Client: One lysine on a helix of this GYD family protein has much of the starting antibody gathered around it. What does the antibody do there, and what surrounds it?

The target sequence is MPHYVALLNWTEQGIRSVKETVKRAENAKAMARKLGGKLDVWYTMGKHDIVSIIEMPSDEAYNKFAVWLGSQGNVRTTTLKAWPQEEMSKIIDGLP

The starting antibody Fv is VH: EVQLEESGGGLVTPGGSLRLSCAASGYTDSDSLASWVRQTPEKRLEWVAFISDSGLVTSYPDTVKGRFTISRDDAKNTLYLQMSSLQSEDTAMYYCTRLGYKDARYWGRGTTLTVSS VL: QAVVTQESALTTSPGETVTLTCRSSTGAVTGSNVPNWVQEKPDHLFTGLIGATSNRAAGVPVRFSGSLIGGKAALTITGAQTEDEAIYFCALEGATWAVFGGGTKLTVL

Backbone model:
């Protein structure tokens, strides 16, 4: 199953209503589950406000989730496609 | 294998209260979204309660909001639906459902509620 | 609010391909209202078939598939079997809510 690292920043709307962030994160977890995946949420100090590890059944499912999340107007997303060590090991074994 | 078993249904008079229970097996409780869905005598399915994995978010349609309360006890693998101010239109077969990680939505066999005078 | 509409009944024959549809009154079925398909068989036996528009549940025969066609959710049975005679419900779900269609009674003769 594909993995993603999402680096998130609050929009102006998102930070002005930051007291809603835990409820919004729970709703996002529920939507990810309904799209066949799951996500973790970590609130971070530094350049980004939230970091999430996300599993989705496909890039299309991830994109549906990311567009839905952005459409709520509370965060902007930078996406990194990611491979766990076990999957990376299989890539390494397949090198010419 | 996931199995869901509802209990606590019965006959109540209008205005009464009742609590439904749903025991689950084969799950890690913290990883499932849970809902109650009812099938009316007219065979229509209606969602009546939702609770998130952590229990921090609950949601209800306007038809039952303020009268029904969903809760979960993950230590006992059990989902509850507390119903009050019951009316004849609440007569239905009540099903619990759970949606886990990477799994289909699982349905119980249902428990019958009849609200009649 | 939103009304989810399905065909009330469809008849097919063993080996035929049949498609059940699911439409929302508020417009096209999109990523913000996620389609799911549930089968009801006698004695109130409900089985989740398809989640997230097209994700077949484990143990569900490969003849069942889910898709979006022309702004509708669709459940396609390729090579219907007599055991597929059942009532099929579509649910459209947001993050914390769901709306069910009226169900399609599929007869396999």
């Amino acid at each position: 199953m594909p993995h993603y690292v999402a680096l998130l920043n609050w929009t102006e709307q998102g930070i002005r209503s930051v007291k809603e962030t835990v409820k919004r994160a729970e709703n996002a977890k529920a939507m990810a589950r309904k799209l066949g995946g799951k996500l973790d949420v970590w609130y971070t100090m530094g350049k980004h406000d939230i970091v999430s590890i996300i599993e989705m059944p496909s890039d299309e499912a991830y994109n549906k989730f990311a567009v839905w999340l952005g459409s709520q107007g509370n965060v902007r997303t930078t996406t990194l496609k990611a491979w766990p060590q076990e999957e990376m090991s299989k890539i390494i074994d397949g090198l010419p | 294998e996931v199995q869901l078993e509802e209990s606590g249904g019965g006959l109540v008079t209008p205005g009464g209260s009742l609590r439904l229970s749903c025991a689950a097996s084969g799950y890690t409780d913290s990883d499932s979204l849970a809902s109650w869905v009812r099938q009316t005598p007219e065979k229509r399915l209606e969602w009546v309660a939702f609770i998130s994995d952590s229990g921090l978010v609950t949601s209800y349609p306007d038809t039952v909001k303020g009268r029904f309360t969903i809760s979960r006890d993950d230590a006992k693998n059990t989902l509850y639906l507390q119903m009050s101010s019951l009316q004849s239109e609440d007569t239905a077969m009540y099903y619990c459902t759970r949606l886990g990680y990477k799994d289909a939505r699982y349905w119980g066999r249902g428990t019958t509620l009849t609200v009649s005078s | 609010q939103a009304v989810v509409t399905q065909e009330s009944a469809l008849t097919t024959s063993p080996g035929e391909t049949v498609t059940l549809t699911c439409r929302s009154s508020t417009g096209a079925v999109t990523g913000s209202n996620v389609p799911n398909w549930v089968q009801e068989k006698p004695d109130h036996l409900f089985t989740g078939l398809i989640g997230a528009t097209s994700n077949r549940a484990a143990g569900v025969p490969v003849r069942f598939s889910g898709s979006l066609i022309g702004g509708k959710a669709a459940l396609t049975i390729t090579g219907a079997q007599t055991e597929d005679e059942a009532i099929y419900f579509c649910a459209l779900e947001g993050a914390t809510w769901a709306v069910f269609g009226g169900g399609t009674k599929l007869t396999v003769l």

Consultant: That is the target's K34, which receives a salt bridge from VL E93, backbone hydrogen bonds from VL G94 and A95, and packing from VH L33 and L99. Nearby, the target's R33 pairs with VH D53, and its E26 hydrogen-bonds to VH S52 and S54. Every structure and binding effect here is a computed prediction, with no experiment behind it. Numbering runs sequentially along each chain, and residues without a VH or VL label are the target's.

Client: What happens with G to E at position 100 and R to Q at position 105 in VH, plus G to V at position 94 in VL?

Consultant: The variant is predicted to be deleterious. Originally VH G100 grazes R33, VH R105 sits near the like-charged K34, and VL G94 bonds to K34 through its backbone. Removing a repulsion sounds helpful, but the glycines may have little room for side chains. The variant has no reliable pose to check this against.

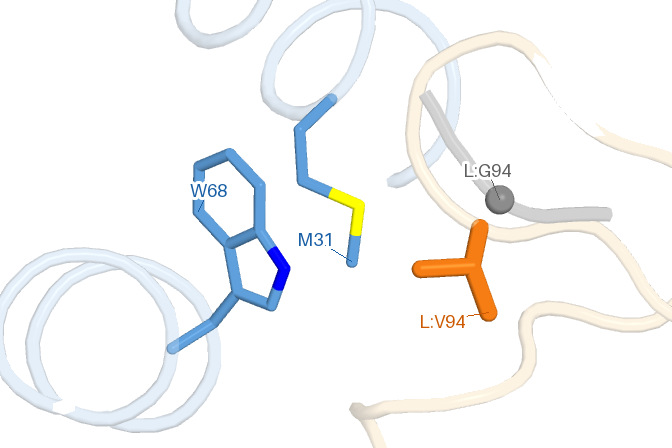
G to V at VL position 94 near target M31 and W68, with the old side chain gray, the new one orange and target residues blue, as in every close-up. The close-ups each come from a single predicted structure, whose polar contacts are dashed; the discussion ignores those that don't recur across predictions.

Client: How about S to G at position 52 in VH, with E to D at position 93 and A to S at position 95 in VL?

Consultant: Predicted affinity is far lower. Glycine lacks the hydroxyl that VH S52 offers E26, aspartate shortens the acid reaching K34, and serine adds polarity where VL A95 rests against N27 and M31. Any of these could matter, and the new arrangement is too uncertain to say which.

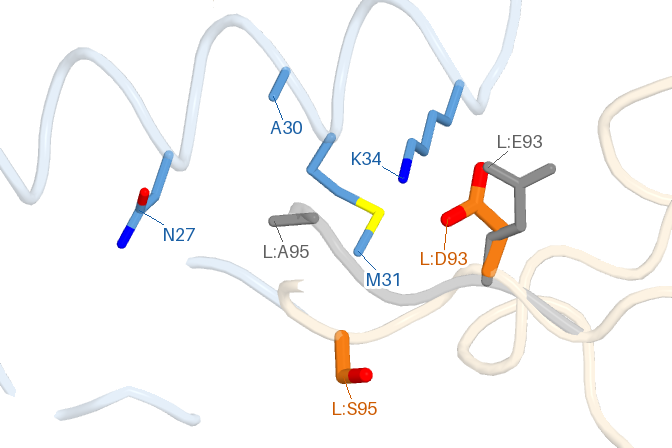
A to S at VL position 95 and E to D at VL position 93, overlaid on the earlier pose, with target N27, A30, M31 and K34.

Client: And L to H at position 99 in VH, with A to T at position 52 in VL?

Consultant: That brings a large predicted loss. VH L99 lies against R33 and K34 and makes a backbone hydrogen bond to R33, while VL A52 meets L35. More polar replacements may suit these spots poorly, though no dependable pose emerges.

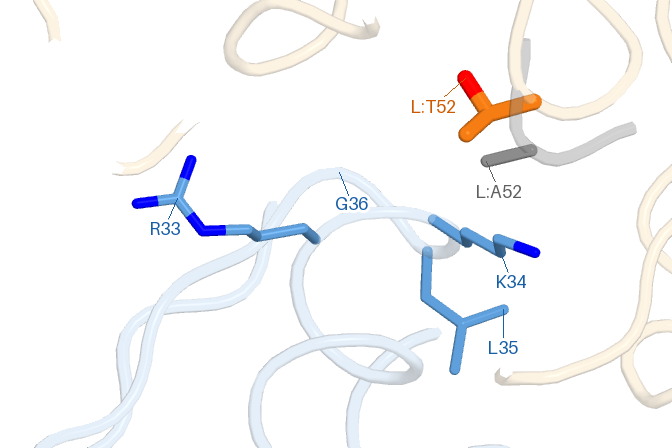
A to T at VL position 52, beside target R33, K34, L35 and G36.

Client: What about Y to F at position 101 in VH, alone?

Consultant: It is predicted to be beneficial. The tyrosine, in CDR-H3, packs against M1, G37 and K38 and hydrogen-bonds to E55. Phenylalanine keeps that packing and simply rests against E55. Perhaps the hydroxyl's bond does not repay the cost of shedding water. This becomes the working design, on which the next change builds.

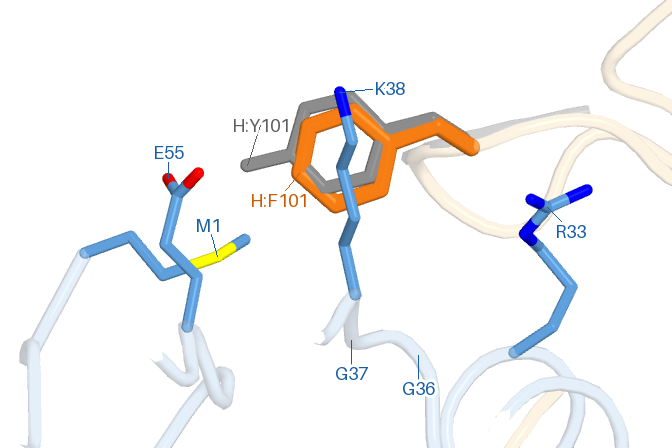
Y to F at VH position 101, among target M1, G37, K38 and E55.

Client: Suppose VH takes L to S at position 56, L to Q at position 99 and D to G at position 103.

Consultant: Together they are predicted to destabilize the complex. VH S56 only brushes E26, where leucine packed. VH Q99 keeps K34 but loses the hold on R33, and VH G103 adds just faint contact with R33 and G36. VH K102 also leaves M1, and VL A95 loses its bond to K34. The thinner interface probably explains it.

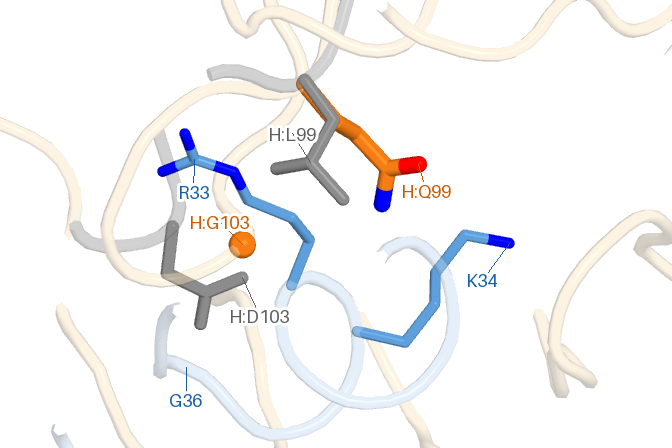
L to Q at VH position 99 and D to G at VH position 103, with target R33, K34 and G36.

Client: What of L to V at position 99 in VH, with W to F at position 97 in VL?

Consultant: Predicted affinity is lower. Valine hardly reaches R33 and gives up leucine's packing on K34. VL W97, which has a backbone hydrogen bond to K34 in the working design, becomes a phenylalanine that merely skims it. Staying hydrophobic seems insufficient when both side chains shrink.

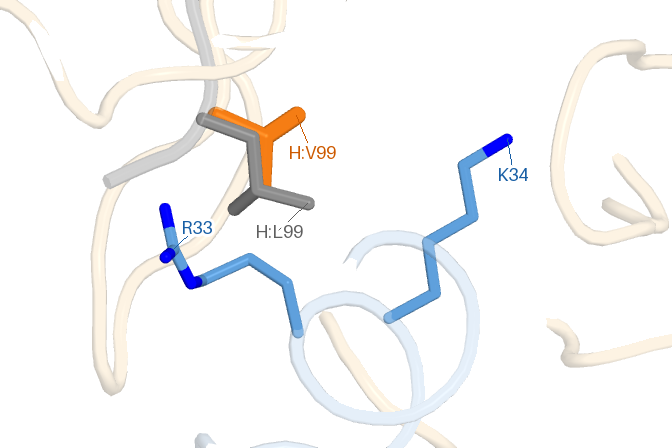
L to V at VH position 99, facing target R33 and K34.

Client: And G to S at position 94 in VL?

Consultant: This is a predicted loss. Serine keeps the backbone bond to K34, but across the interface VH D53 loses its salt bridge to R33. Since valine here also belongs to a losing variant, CDR-L3 may need glycine's flexibility or small size.

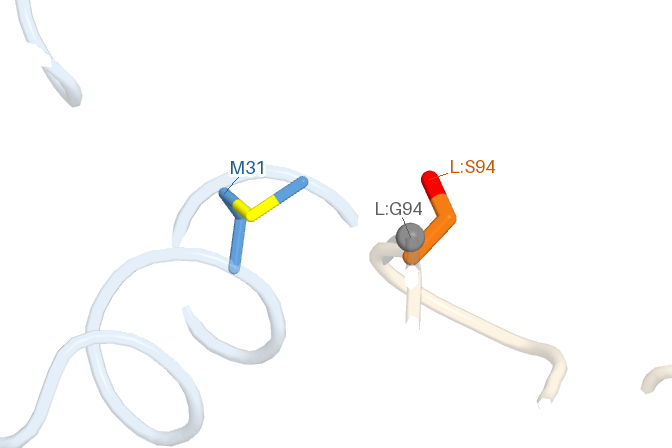
G to S at VL position 94, near target M31.

Client: How does VL fare with G to W at position 31 and T to V at position 96?

Consultant: The pair is predicted to stabilize the complex. Glycine scarcely meets K64, whereas tryptophan spreads over L35, K64 and W68, a patch whose aliphatic and aromatic surfaces suit a broad ring. VL position 96 stays marginal to N27 and K34, and VL V34 shifts from L35 to K34. Tryptophan is the likelier contributor, but it is not tested alone. Both changes enter the working design.

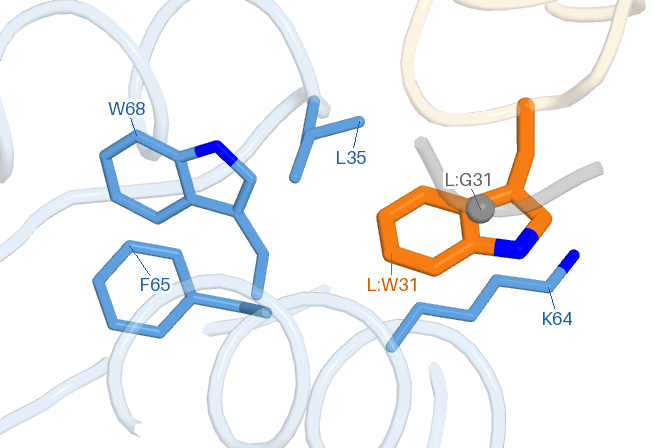
G to W at VL position 31, with target L35, K64, F65 and W68.

Client: What does E to D at position 93 in VL do by itself?

Consultant: It is predicted to be strongly deleterious. Yet aspartate keeps glutamate's packing and salt bridge with K34, and VH D31 even gains a salt bridge to K38. The contacts do not explain this result.

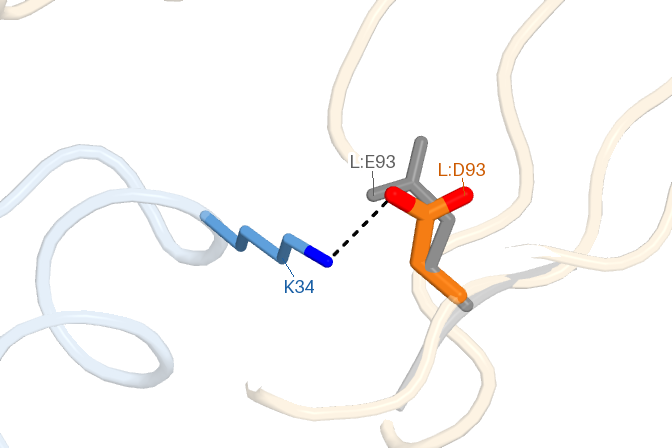
E to D at VL position 93, opposite target K34.

Client: Next, L to V at position 33 and L to N at position 56, both in VH?

Consultant: Predicted affinity drops. VH L33 spans A30, R33 and K34, while valine reaches only A30, and VH N56 slips away from E26. R33 loses its bonds to VH D53 and L99, and VL W31 leaves L35. A new salt bridge from VH D31 to K38 apparently cannot compensate.

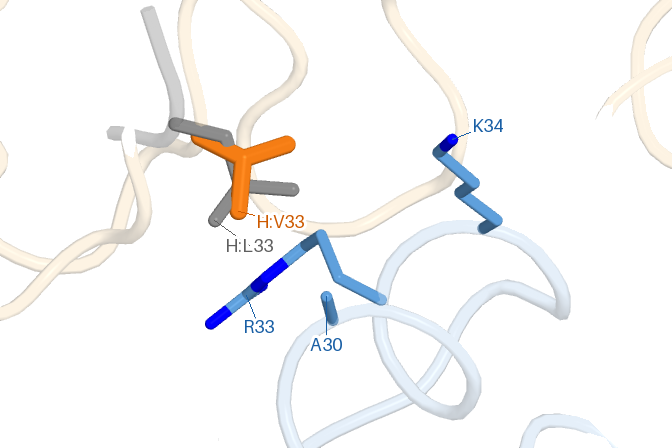
L to V at VH position 33, with target A30, R33 and K34.

Client: Consider L to G at position 99 and F to Y at position 101 in VH, with V to L at position 34 in VL.

Consultant: The combination is predicted to destabilize the complex. VH G99 loses hold of R33 and K34, and VH Y101 leaves M1, G37 and K38 for a glancing touch on R33. VL L34 adds L35 to its contacts with M31 and K34, but VL W31 loses L35 and W68, and VL E93 stops packing on K34. The antibody seems to settle differently.

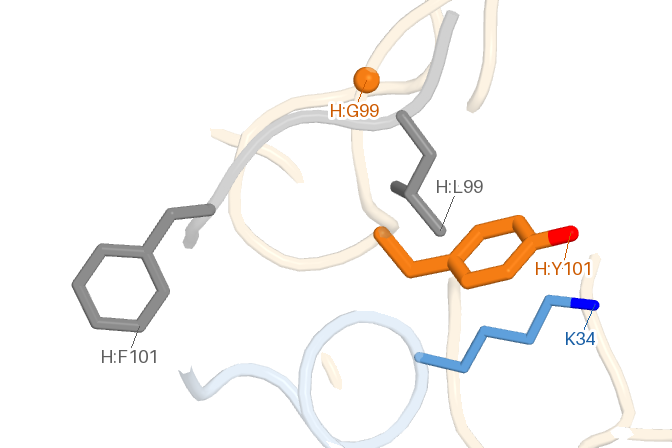
F to Y at VH position 101 and L to G at VH position 99 near target K34, with the old binder overlaid on the new pose.

Client: What about D to E at position 53 and V to F at position 57 in VH, with S to E at position 32 in VL?

Consultant: The predicted loss is large. VH E53 still pairs with R33 and escapes aspartate's closeness to the acidic E26, while VH F57 retains K23 and E26. VL E32 loses serine's faint touch on M31. VH S52 gains packing on E26, but VH L56 loses it, and VH D31 drops its backbone bond to R33. Bulkier residues may displace the loops, though the contacts only partly explain so large an effect.

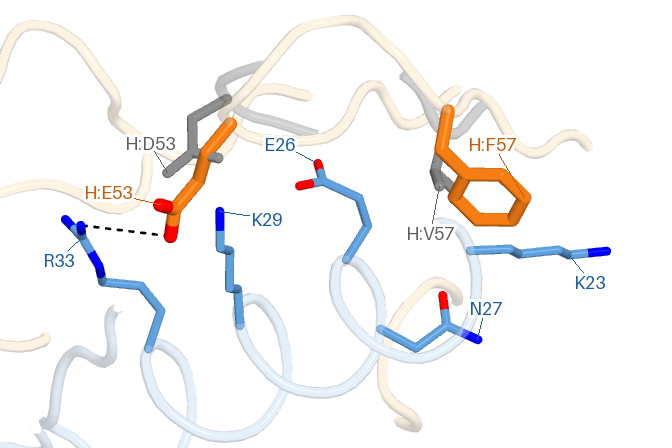
V to F at VH position 57 and D to E at VH position 53, with target K23, E26 and R33.

Client: And S to G at position 32 in VH?

Consultant: That is predicted to be deleterious. Either residue only grazes R33, and the one contact lost is distant, between VL W31 and L35. Glycine might loosen CDR-H1, but the contacts offer little explanation.

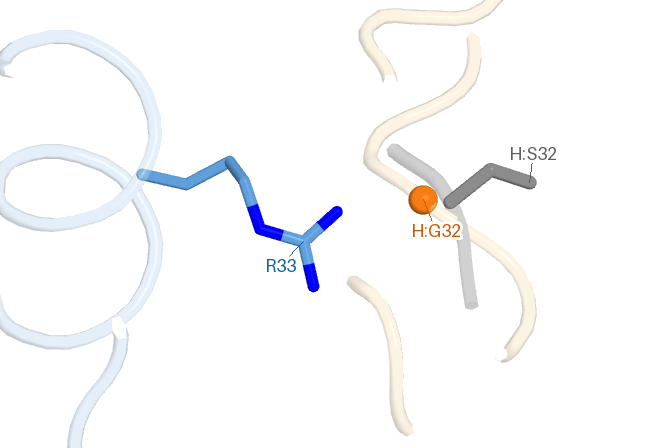
S to G at VH position 32, near target R33.

Client: What comes of A to G at position 34 and A to K at position 104 in VH, with E to D at position 93 in VL?

Consultant: This variant gives a predicted gain. Neither VH position contacts the target steadily, before or after. VL D93 keeps the packing and salt bridge with K34, VL W97 regains a backbone bond to K34, and VL W31 loses L35. Because the aspartate alone is a large predicted loss, the VH changes may reshape its surroundings indirectly, though their roles cannot be separated. All three join the working design.

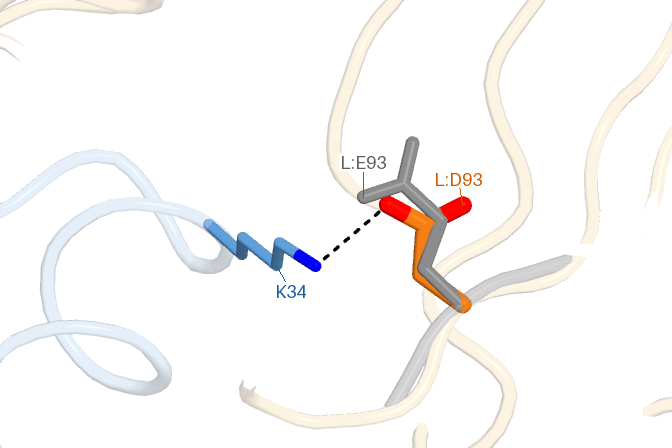
E to D at VL position 93, alongside target K34.

Client: Then S to N at position 52 and L to N at position 99 in VH, with V to T at position 34 in VL?

Consultant: Predicted affinity falls sharply. The changes replace the serine bonded to E26 and put polar groups where VH L99 covers R33 and K34 and VL V34 covers M31 and K34. Poorer nonpolar packing is plausible, but the variant cannot be placed on the target with confidence.

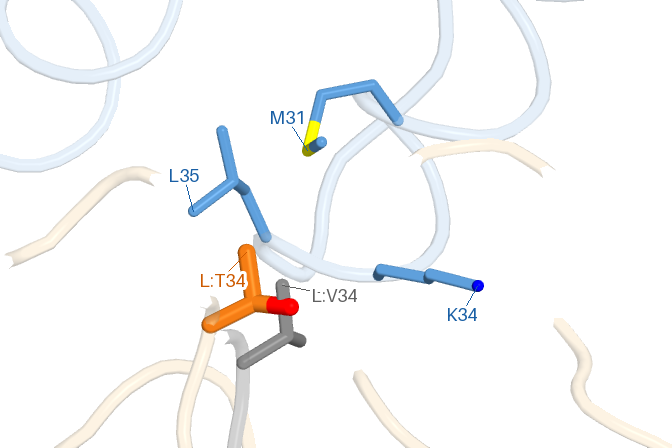
V to T at VL position 34, with target M31, K34 and L35.

Client: How about G to D at position 100 in VH?

Consultant: It is predicted to destabilize the complex greatly. Like glycine, aspartate only brushes R33, forming no salt bridge. The adjacent VH F101 loses G37 and E55, and VH L33 loses K34, although VH D31 gains a salt bridge to K38. CDR-H3 may depend on glycine to position its ring, which also fits the earlier variant with glutamate here.

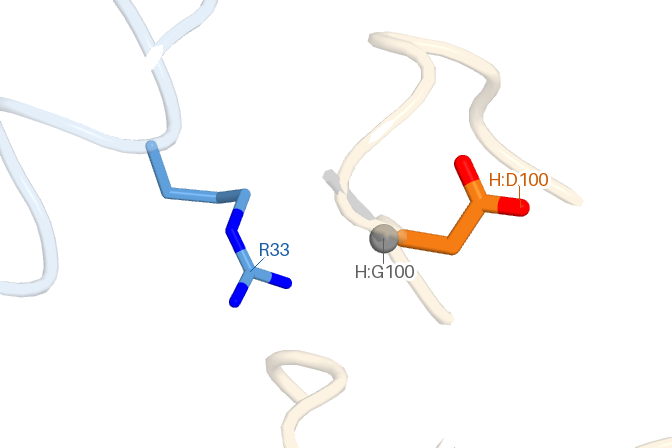
G to D at VH position 100, close to target R33.

Client: And L to V at position 33 with V to Y at position 57, both in VH?

Consultant: That is predicted to be strongly deleterious. Leucine covers A30, R33 and K34, and the original valine fits against K23 and E26. Shortening one and enlarging the other may spoil both fits, but there is no trustworthy pose to confirm it.

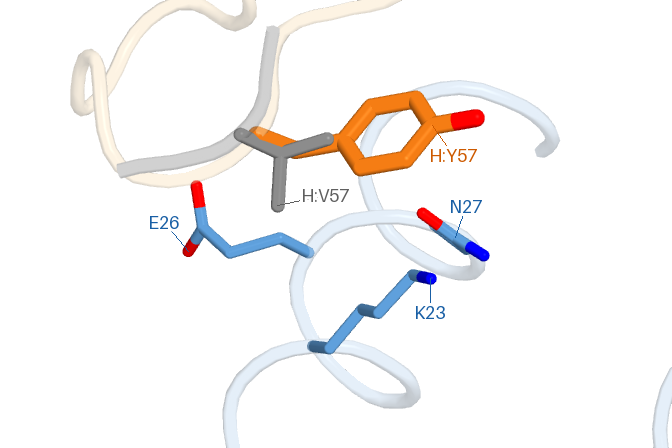
V to Y at VH position 57, overlaid on the earlier pose, with target K23, E26 and N27.

Client: Which design comes out best overall?

Consultant: The working design, with G34, F101 and K104 in VH and W31, D93 and V96 in VL. Its predicted affinity is far higher than at the start, though its modelled interface is only moderately certain.

Its sequence is VH: EVQLEESGGGLVTPGGSLRLSCAASGYTDSDSLGSWVRQTPEKRLEWVAFISDSGLVTSYPDTVKGRFTISRDDAKNTLYLQMSSLQSEDTAMYYCTRLGFKDKRYWGRGTTLTVSS VL: QAVVTQESALTTSPGETVTLTCRSSTGAVTWSNVPNWVQEKPDHLFTGLIGATSNRAAGVPVRFSGSLIGGKAALTITGAQTEDEAIYFCALDGAVWAVFGGGTKLTVL

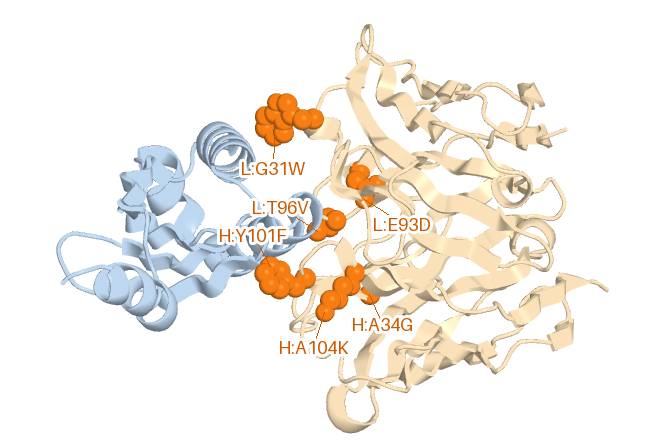
The whole final complex, with the target pale blue, the binder pale orange and the side chains that differ from the start as orange spheres.

Client: So what does this target want from a binder?

Consultant: The predictions favor enclosing K34 with an acid at VL position 93 and backbone hydrogen bonds from VL positions 94, 95 and 97. Leucines at VH positions 33 and 99 cover the long stems of R33 and K34, while VH D53 meets R33's charge. E26 takes hydrogen bonds from VH S52 and S54 and packing from VH L56 and V57. At the flanks, the predictions favor phenylalanine at VH position 101, against M1, G37, K38 and E55, and probably tryptophan at VL position 31, against K64 and W68.

They argue against replacing the glycines at VH position 100 and VL position 94, or the serine at VH position 32. Shorter or polar substitutes for the leucines, and aromatics at VH position 57, also look unfavorable, although that evidence comes from combined changes. At VL position 93, keeping the salt bridge is not enough: aspartate is favored only alongside VH G34 and K104.